Mutating a nanobody against a Lactobacillaceae cytosolic protein

The target, a conserved cytosolic protein from Lactobacillaceae or possibly one domain of it: MNNYSYPIFPDWSKEELMDMMALYNAVESAYEDANGVNAEKVVKLYNRFREINPAKMEQKQIDRDFQNISDYSIYKTFQAATKAKTKNIRM

The starting binder, a 115-residue nanobody: QVQLQESGGGLVQAGGSLRLSCAVSGIASRIFSIYWYRQAPGKQRELVAIILMAGMIYYADSAKGRFTISRDNTKNTVYLQMDNLKPEDTAVYYCNAQRGDDDYWGQGTQVTVSS

Folding the sequences together gives this model.
């Protein structure tokens, strides 16, 4: 039975961990905050997430695990950010 | 106009416990991601623990098994319970609150652990 936690991989450096936490926080904010989150920030963090986790299967697993816990989608948030007509996006 | 107030620091003997608080006030009971950091004299600030908006928790290696982070939504306060304290835990402890594009810092609370 899986524990209640977002994915954290032990081979992430401290810098990579902080970047992943920033992505998780940005995605949470897009769904939770009435003002949303900066679209450019989301795109930068998502690109960094792909650098940290280059295997597509790993990226998909992280998104699934995050969504199972939070009910929020990293990928859909990224898609919204790339299509943004405003500075901030809201999910 | 969000304000953060750390409290609960002080002097404690090695092996003792302290509970730090990070209270968020200002705009109505909004949930923030809370990061606890500490900075010892002559050292760089280091991460201690994180609690994200949905409740995910992370502990740095120095904190695992000894420190516990928790949130009381009714008080809009995040706690850091520090058990089995050691002299190397002596530092100013800071909380950082993040939500959306906002990033707020408290002024810090001193923790001193005597041997």
């Amino acid at each position: 039975m899986n524990n209640y936690s977002y994915p954290i991989f032990p081979d992430w450096s401290k810098e990579e961990l902080m970047d992943m936490m920033a992505l998780y926080n940005a995605v949470e904010s897009a769904y939770e905050d009435a003002n949303g989150v900066n679209a450019e920030k989301v795109v930068k963090l998502y690109n960094r997430f792909r650098e940290i986790n280059p295997a597509k299967m790993e990226q998909k697993q992280i998104d699934r695990d995050f969504q199972n816990i939070s009910d929020y989608s990293i990928y859909k948030t990224f898609q919204a950010a790339t299509k943004a007509k405003t500075k901030n996006i809201r999910m | 106009q969000v304000q953060l107030q750390e409290s609960g620091g002080g002097l404690v003997q090695a092996g003792g416990s302290l509970r730090l608080s990070c209270a968020v006030s200002g705009i109505a009971s909004r949930i923030f991601s809370i990061y606890w950091y500490r900075q010892a004299p002559g050292k760089q600030r280091e991460l201690v623990a994180i609690i994200l908006m949905a409740g995910m928790i992370y502990y740095a290696d120095s904190a695992k098994g000894r420190f516990t982070i928790s949130r009381d939504n009714t008080k809009n306060t995040v706690y850091l319970q520090m058990d089995n304290l050691k002299p190397e835990d002596t530092a100013v402890y800071y909380c950082n609150a993040q939500r959306g594009d906002d990033d707020y810092w408290g002024q810090g609370t001193q923790v001193t652990v005597s041997s």

The site is largely helical. Target residues Ile8, Leu17, Met18, Met21 and Tyr24 form a hydrophobic patch, which the binder meets mainly with CDR2. Beside it runs a polar stretch, including Asn25, Glu28, Glu32, Asp33 and Asn38, where CDR1, CDR2 and CDR3 make hydrogen bonds. Numbering is sequential along each chain, with no antibody scheme applied.

All structures and binding outcomes here are computed rather than measured. Each candidate mutates the best binder so far, the parent, and its mutations are dropped unless it becomes the new parent.

The first candidate has methionine in place of Ile34 and isoleucine in place of Met56, and the model suggests that affinity stays about where it was. Position 34, in CDR1, has no steady target contact either way. In CDR2, Ile56 keeps the target's Ile8 but trades Ser5, Tyr6 and Met21 for Pro7, Phe66 and Ile69, exchanging one largely hydrophobic set of neighbors for another.

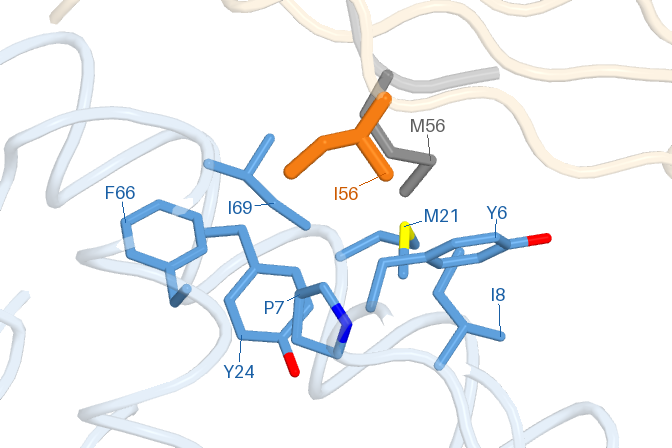
Isoleucine (orange) in place of Met56 (gray), with target residues including Ile8, Met21, Phe66 and Ile69 in blue. Throughout, dashed lines are the polar contacts of just the one model drawn; the text follows the consensus of the predictions, so the two can differ.

With glycine in place of Ser33, the predicted effect on binding is a reduction. This CDR1 serine hydrogen-bonds to the target's Asn25, and the variant has no reliable pose. Losing the hydroxyl and loosening the backbone are both plausible causes.

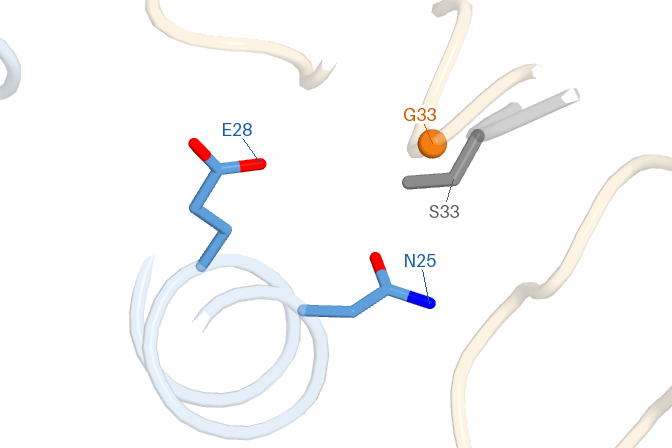
Glycine in place of Ser33, near target residues Asn25 and Glu28.

From what the model says, glycine in place of Tyr58 together with glutamine in place of Arg99 likely diminishes binding. Tyr58 in CDR2 rests on the target's Ile8 and Leu17, while Arg99 in CDR3 forms a salt bridge with its Asp33. With both ring and charge gone, the binder's placement is uncertain, and either loss could be responsible.

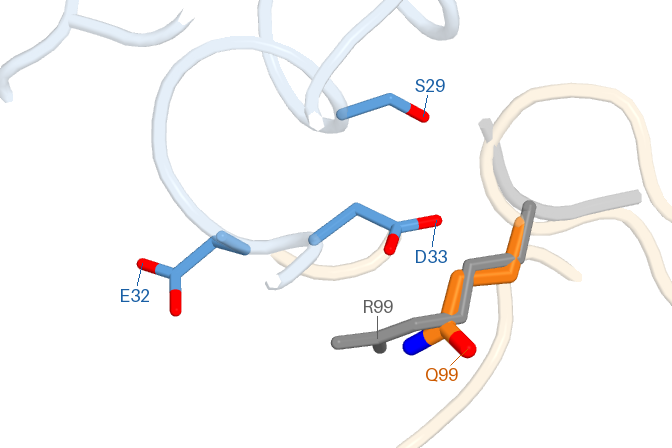
Glutamine in place of Arg99, with target residues Ser29, Glu32 and Asp33.

Next comes glutamine in place of Leu52, and the modelled interaction suffers. The leucine, in CDR2, lies against the target's Tyr6 and Tyr24. No dependable complex emerges, perhaps because a polar amide is costly to bury against aromatic rings.

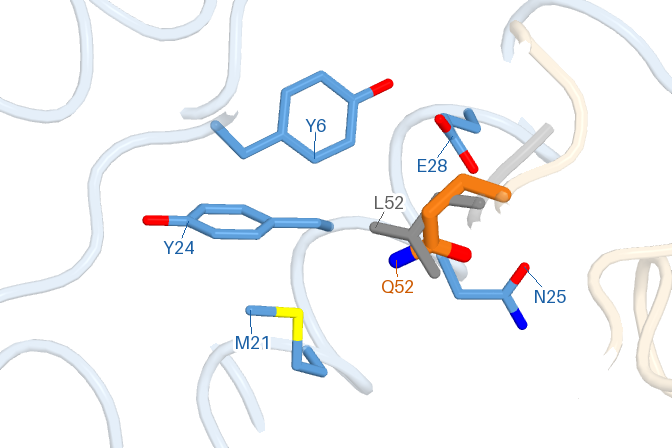
Glutamine in place of Leu52, among target residues Tyr6, Met21 and Tyr24.

The model suggests that tyrosine in place of Ile31 leaves affinity far lower than before. This CDR1 isoleucine has no steady hold on the target, so lost contacts do not explain why the pose becomes uncertain.

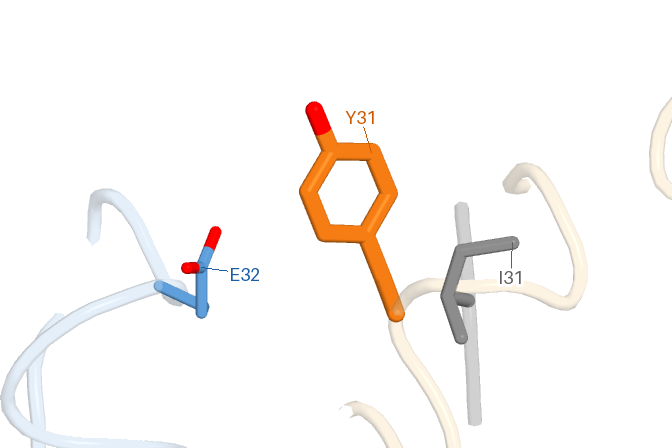
Tyrosine in place of Ile31, with the target's Glu32.

For isoleucine in place of Gly55 and tryptophan in place of Asp101, the computed effect on binding is a large reduction, with no trustworthy pose. Gly55 in CDR2 only grazes the target's Tyr4, whereas Asp101 in CDR3 hydrogen-bonds to its Asn88 and the backbone of Asn38. Both mutations add bulk, and either might crowd its surroundings.

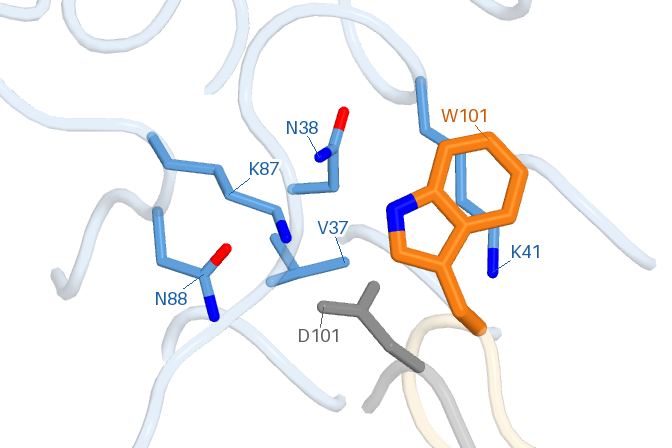
Tryptophan in place of Asp101, overlaid on the parent's pose near target residues Asn38, Lys41 and Asn88.

From what the model says, isoleucine in place of Met56 with asparagine in place of Asp101 likely enhances binding. Ile56 again reaches the target's Phe66 and Ile69, this time alongside Tyr6. Asn101 keeps both of the aspartate's hydrogen bonds without its charge. Ile56 appeared earlier in a neutral pair, which hints at a role for the asparagine, but neither mutation is isolated here. This candidate becomes the parent.

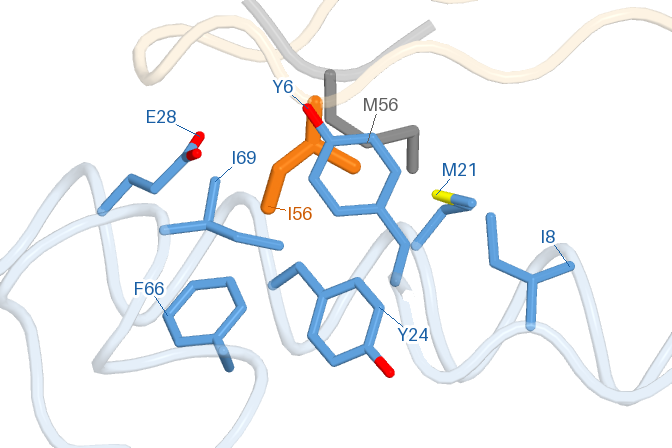
Isoleucine in place of Met56, with target residues including Tyr6, Phe66 and Ile69.

With proline in place of Ala54, the predicted interaction suffers badly. The CDR2 alanine touches the target's Ser70 and hydrogen-bonds to Glu28 through its backbone. Proline has no backbone NH to donate and restricts the turn, which may be why the binder finds no settled position.

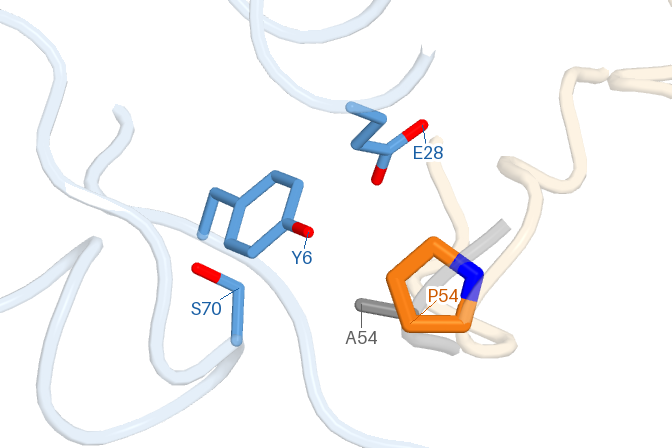
Proline in place of Ala54, near target residues Tyr6, Glu28 and Ser70.

The model suggests that phenylalanine in place of Ile50 lowers affinity sharply. Ile50, in CDR2, sits against the target's Met21, and the variant cannot be placed with confidence. Both side chains are hydrophobic, so the trouble is probably size or shape.

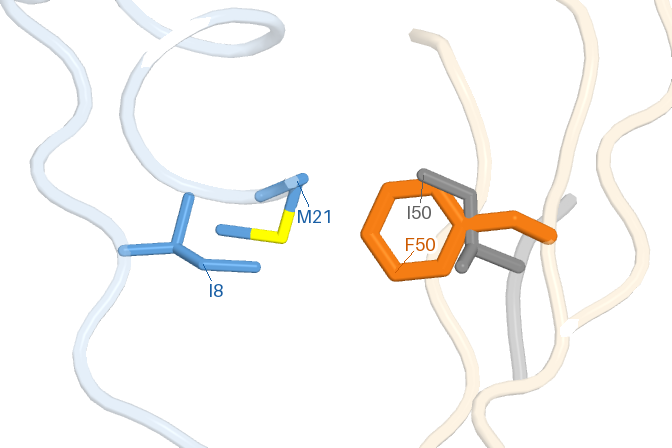
Phenylalanine in place of Ile50, beside target residues Ile8 and Met21.

The predicted effect of phenylalanine in place of Tyr58 is a reduction in binding. The ring still meets the target's Ile8 and Leu17, but loses the contact with Met21 that tyrosine has in this parent. The hydroxyl seems to contribute, although no hydrogen bond to the target accounts for it.

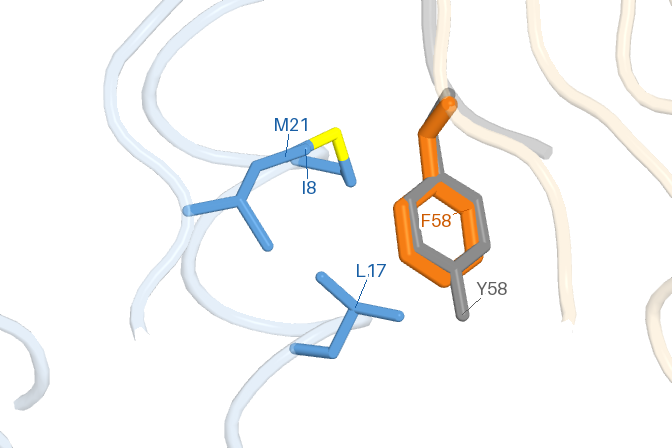
Phenylalanine in place of Tyr58, with target residues Ile8, Leu17 and Met21.

From what the model says, serine in place of Asp102 likely enhances binding. Neither residue at this CDR3 position makes steady contact with the target, and the only new contact is elsewhere, between Ile56 and the target's Pro7. Shedding a negative charge may help near an acidic surface, but the contacts do not establish that. Ser102 is carried forward in the new parent.

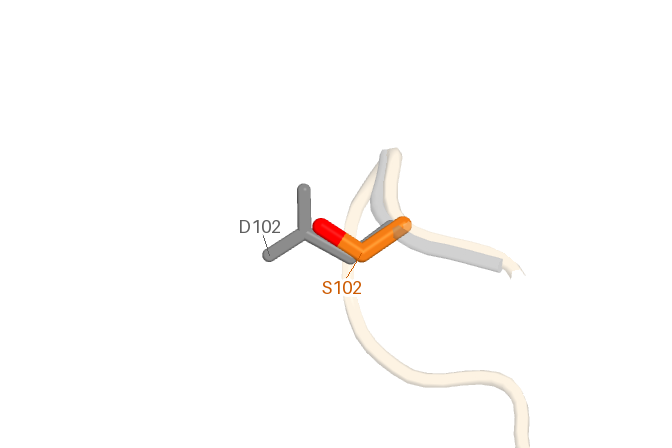
Serine in place of Asp102, with no target residue close enough to draw.

Given glutamine in place of Ile56, the modelled interaction suffers. The glutamine hydrogen-bonds to the target's backbone at Tyr4 and Tyr6 but abandons Pro7, Phe66 and Ile69. The binder's Leu52 gains a contact, while its Tyr35 and Ala54 each lose one. The new hydrogen bonds apparently fail to repay the lost hydrophobic packing.

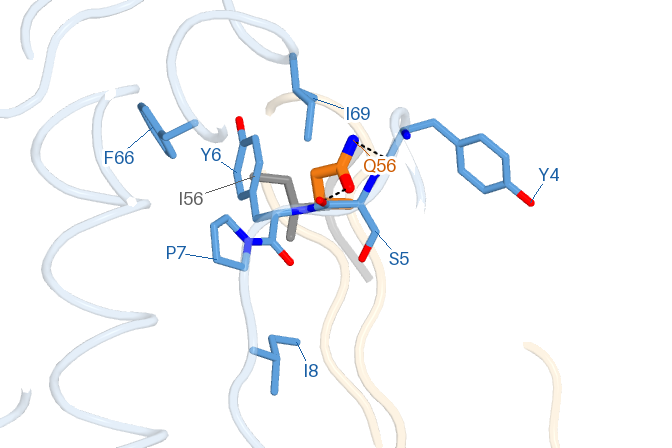
Glutamine in place of Ile56, with target residues including Tyr4, Tyr6, Phe66 and Ile69.

The model suggests that threonine in place of both Ser33 and Tyr35 leaves affinity much higher than before. In CDR1, Thr33 keeps the hydrogen bond to the target's Asn25, though not the one this parent's serine makes to Glu28. Thr35 gives up the tyrosine's contacts with target residues Met18 and Met21. Meanwhile, Ile50 gains Met18, and Ile56 shifts from Pro7 to Tyr6. Removing the ring may let the hydrophobic faces settle together, but the credit belongs to the pair. Both threonines enter the parent.

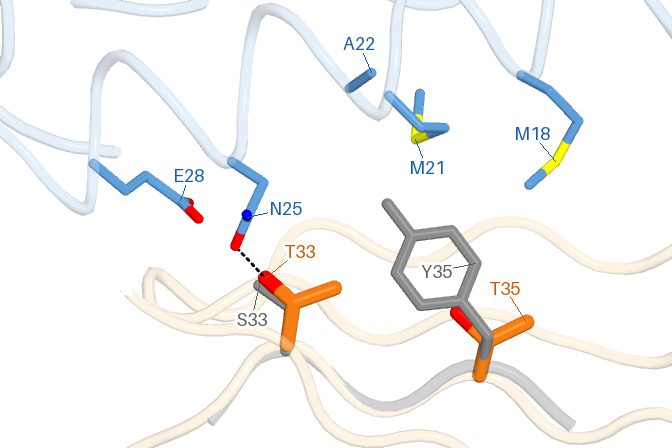
Threonines in place of Ser33 and Tyr35, with target residues including Met18, Met21, Asn25 and Glu28.

With serine in place of Asn101, the computed effect on binding is a steep reduction. The asparagine nestles against the target's Val37 and Asn38 and hydrogen-bonds to Asn88 and the Asn38 backbone. The variant has no convincing pose, and serine may simply be too short to span those partners.

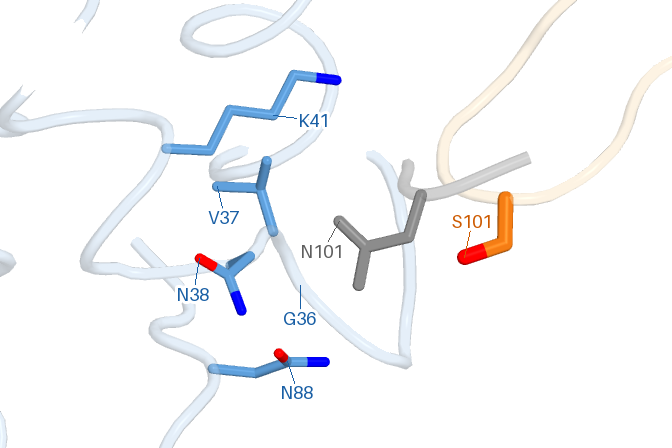
Serine in place of Asn101, near target residues Val37, Asn38 and Asn88.

From what the model says, proline in place of Tyr58 plus tyrosine in place of Gly100 likely diminishes binding greatly, leaving the pose unresolved. Proline removes the ring from the target's Ile8 and Leu17. Tyrosine adds bulk where the CDR3 backbone comes close enough to hydrogen-bond to the target's Ser29. Either could be disruptive.

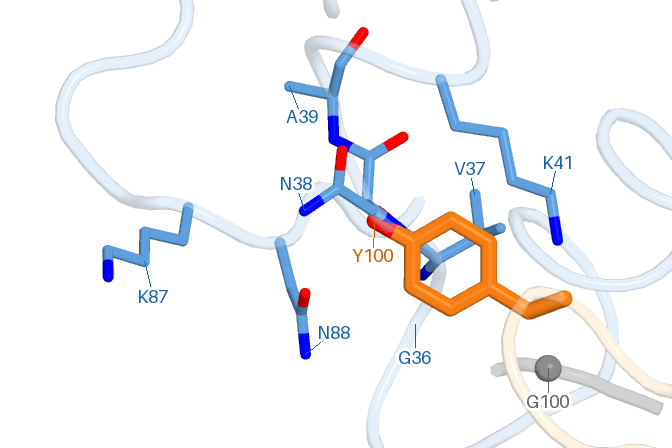
Tyrosine in place of Gly100, overlaid on the parent's pose near target residues Val37, Asn38 and Lys41.

Combining asparagine in place of Ile50 with valine in place of Tyr58, the next candidate sees its predicted interaction suffer heavily. Asn50 loses the target's Met18 and only brushes Met21, while Val58 meets Ile8 and Met21 but misses Leu17. The binder's framework picks up contacts, including a salt bridge from Glu46 to the target's Lys14, yet Leu52 loses its packing and Ala54 its hydrogen bond. The binder seems to shift away from its CDR2 grip.

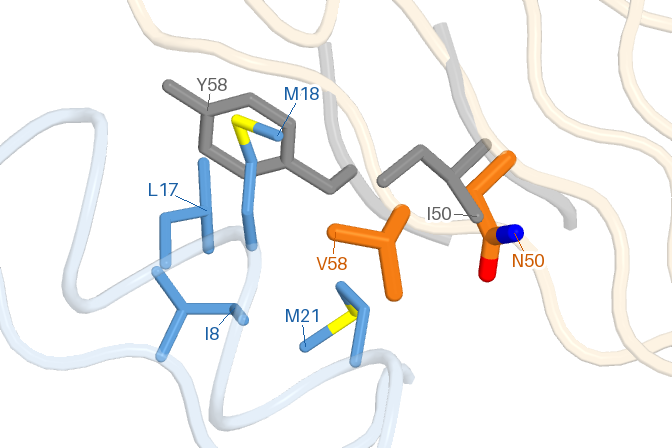
Asparagine in place of Ile50 and valine in place of Tyr58, with target residues Ile8, Leu17, Met18 and Met21.

The model suggests that serine in place of Thr33 and aspartate in place of Asn101 leave affinity far lower. The parent's residues hydrogen-bond to the target's Asn25, Asn38 and Asn88. The replacements made those same bonds in the starting binder, yet here no reliable pose appears. The contacts do not explain this, and the value of these residues may depend on the other mutations now present.

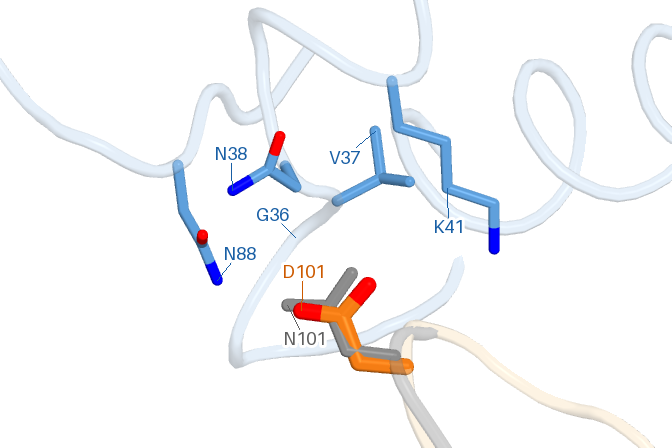
Aspartate in place of Asn101, near target residues Asn38, Lys41 and Asn88.

For isoleucine in place of Tyr58, the predicted effect on binding is a large reduction. Like valine, it meets the target's Ile8 and Met21 but misses Leu17. The binder's Leu47 and Ile50 lose the target's Met18, and Leu52 trades Met21 for Asn25. A short, branched side chain seems unable to support the surrounding packing as tyrosine does.

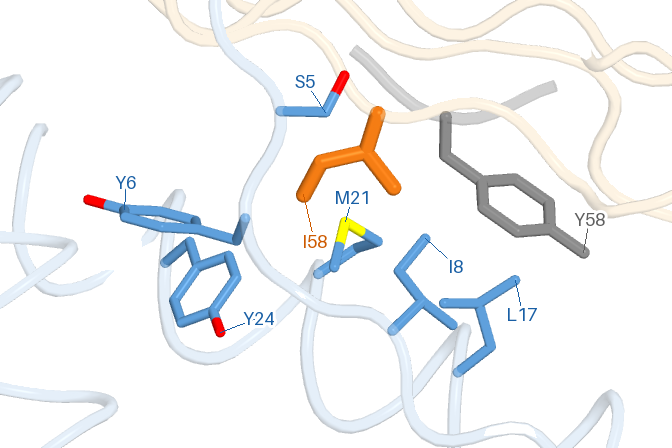
Isoleucine in place of Tyr58, with target residues including Ile8, Leu17 and Met21.

The best design overall carries Thr33, Thr35, Ile56, Asn101 and Ser102. It is predicted to bind far better than the starting nanobody, with a confidently modelled interface.

Its sequence: QVQLQESGGGLVQAGGSLRLSCAVSGIASRIFTITWYRQAPGKQRELVAIILMAGIIYYADSAKGRFTISRDNTKNTVYLQMDNLKPEDTAVYYCNAQRGNSDYWGQGTQVTVSS

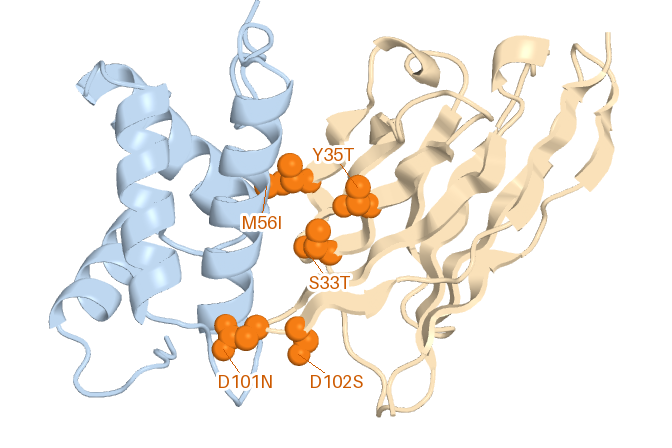
The final complex, with the target in pale blue, the binder in pale orange and the side chains that differ from the start as orange spheres.

Against this target, the predictions favor a closely fitted hydrophobic face, built mostly from CDR2. Binder residues Leu47, Ile50 and Leu52 cover the target's Met18, Met21 and Tyr24, Ile56 reaches Tyr6, Phe66 and Ile69, and Tyr58 spans Ile8 and Leu17. Aliphatic side chains suit positions 50, 52 and 56, while at 58 even phenylalanine falls short of tyrosine.

Along the polar stretch, they favor threonine at binder position 33 for the target's Asn25, paired with the smaller threonine at 35, and a backbone at 53 and 54 free to hydrogen-bond to Glu28. In CDR3, the preferred design keeps Arg99 for the target's Asp33, Gly100 close to Ser29, and Asn101 between Asn38 and Asn88, with serine rather than aspartate at 102.

The predictions argue against glutamine at binder positions 52 or 56, a large ring at 31 or 50, proline at 54, glycine at 33 and serine at 101. Extra hydrogen bonds or salt bridges look like a poor trade when they cost the binder its fit on the hydrophobic patch.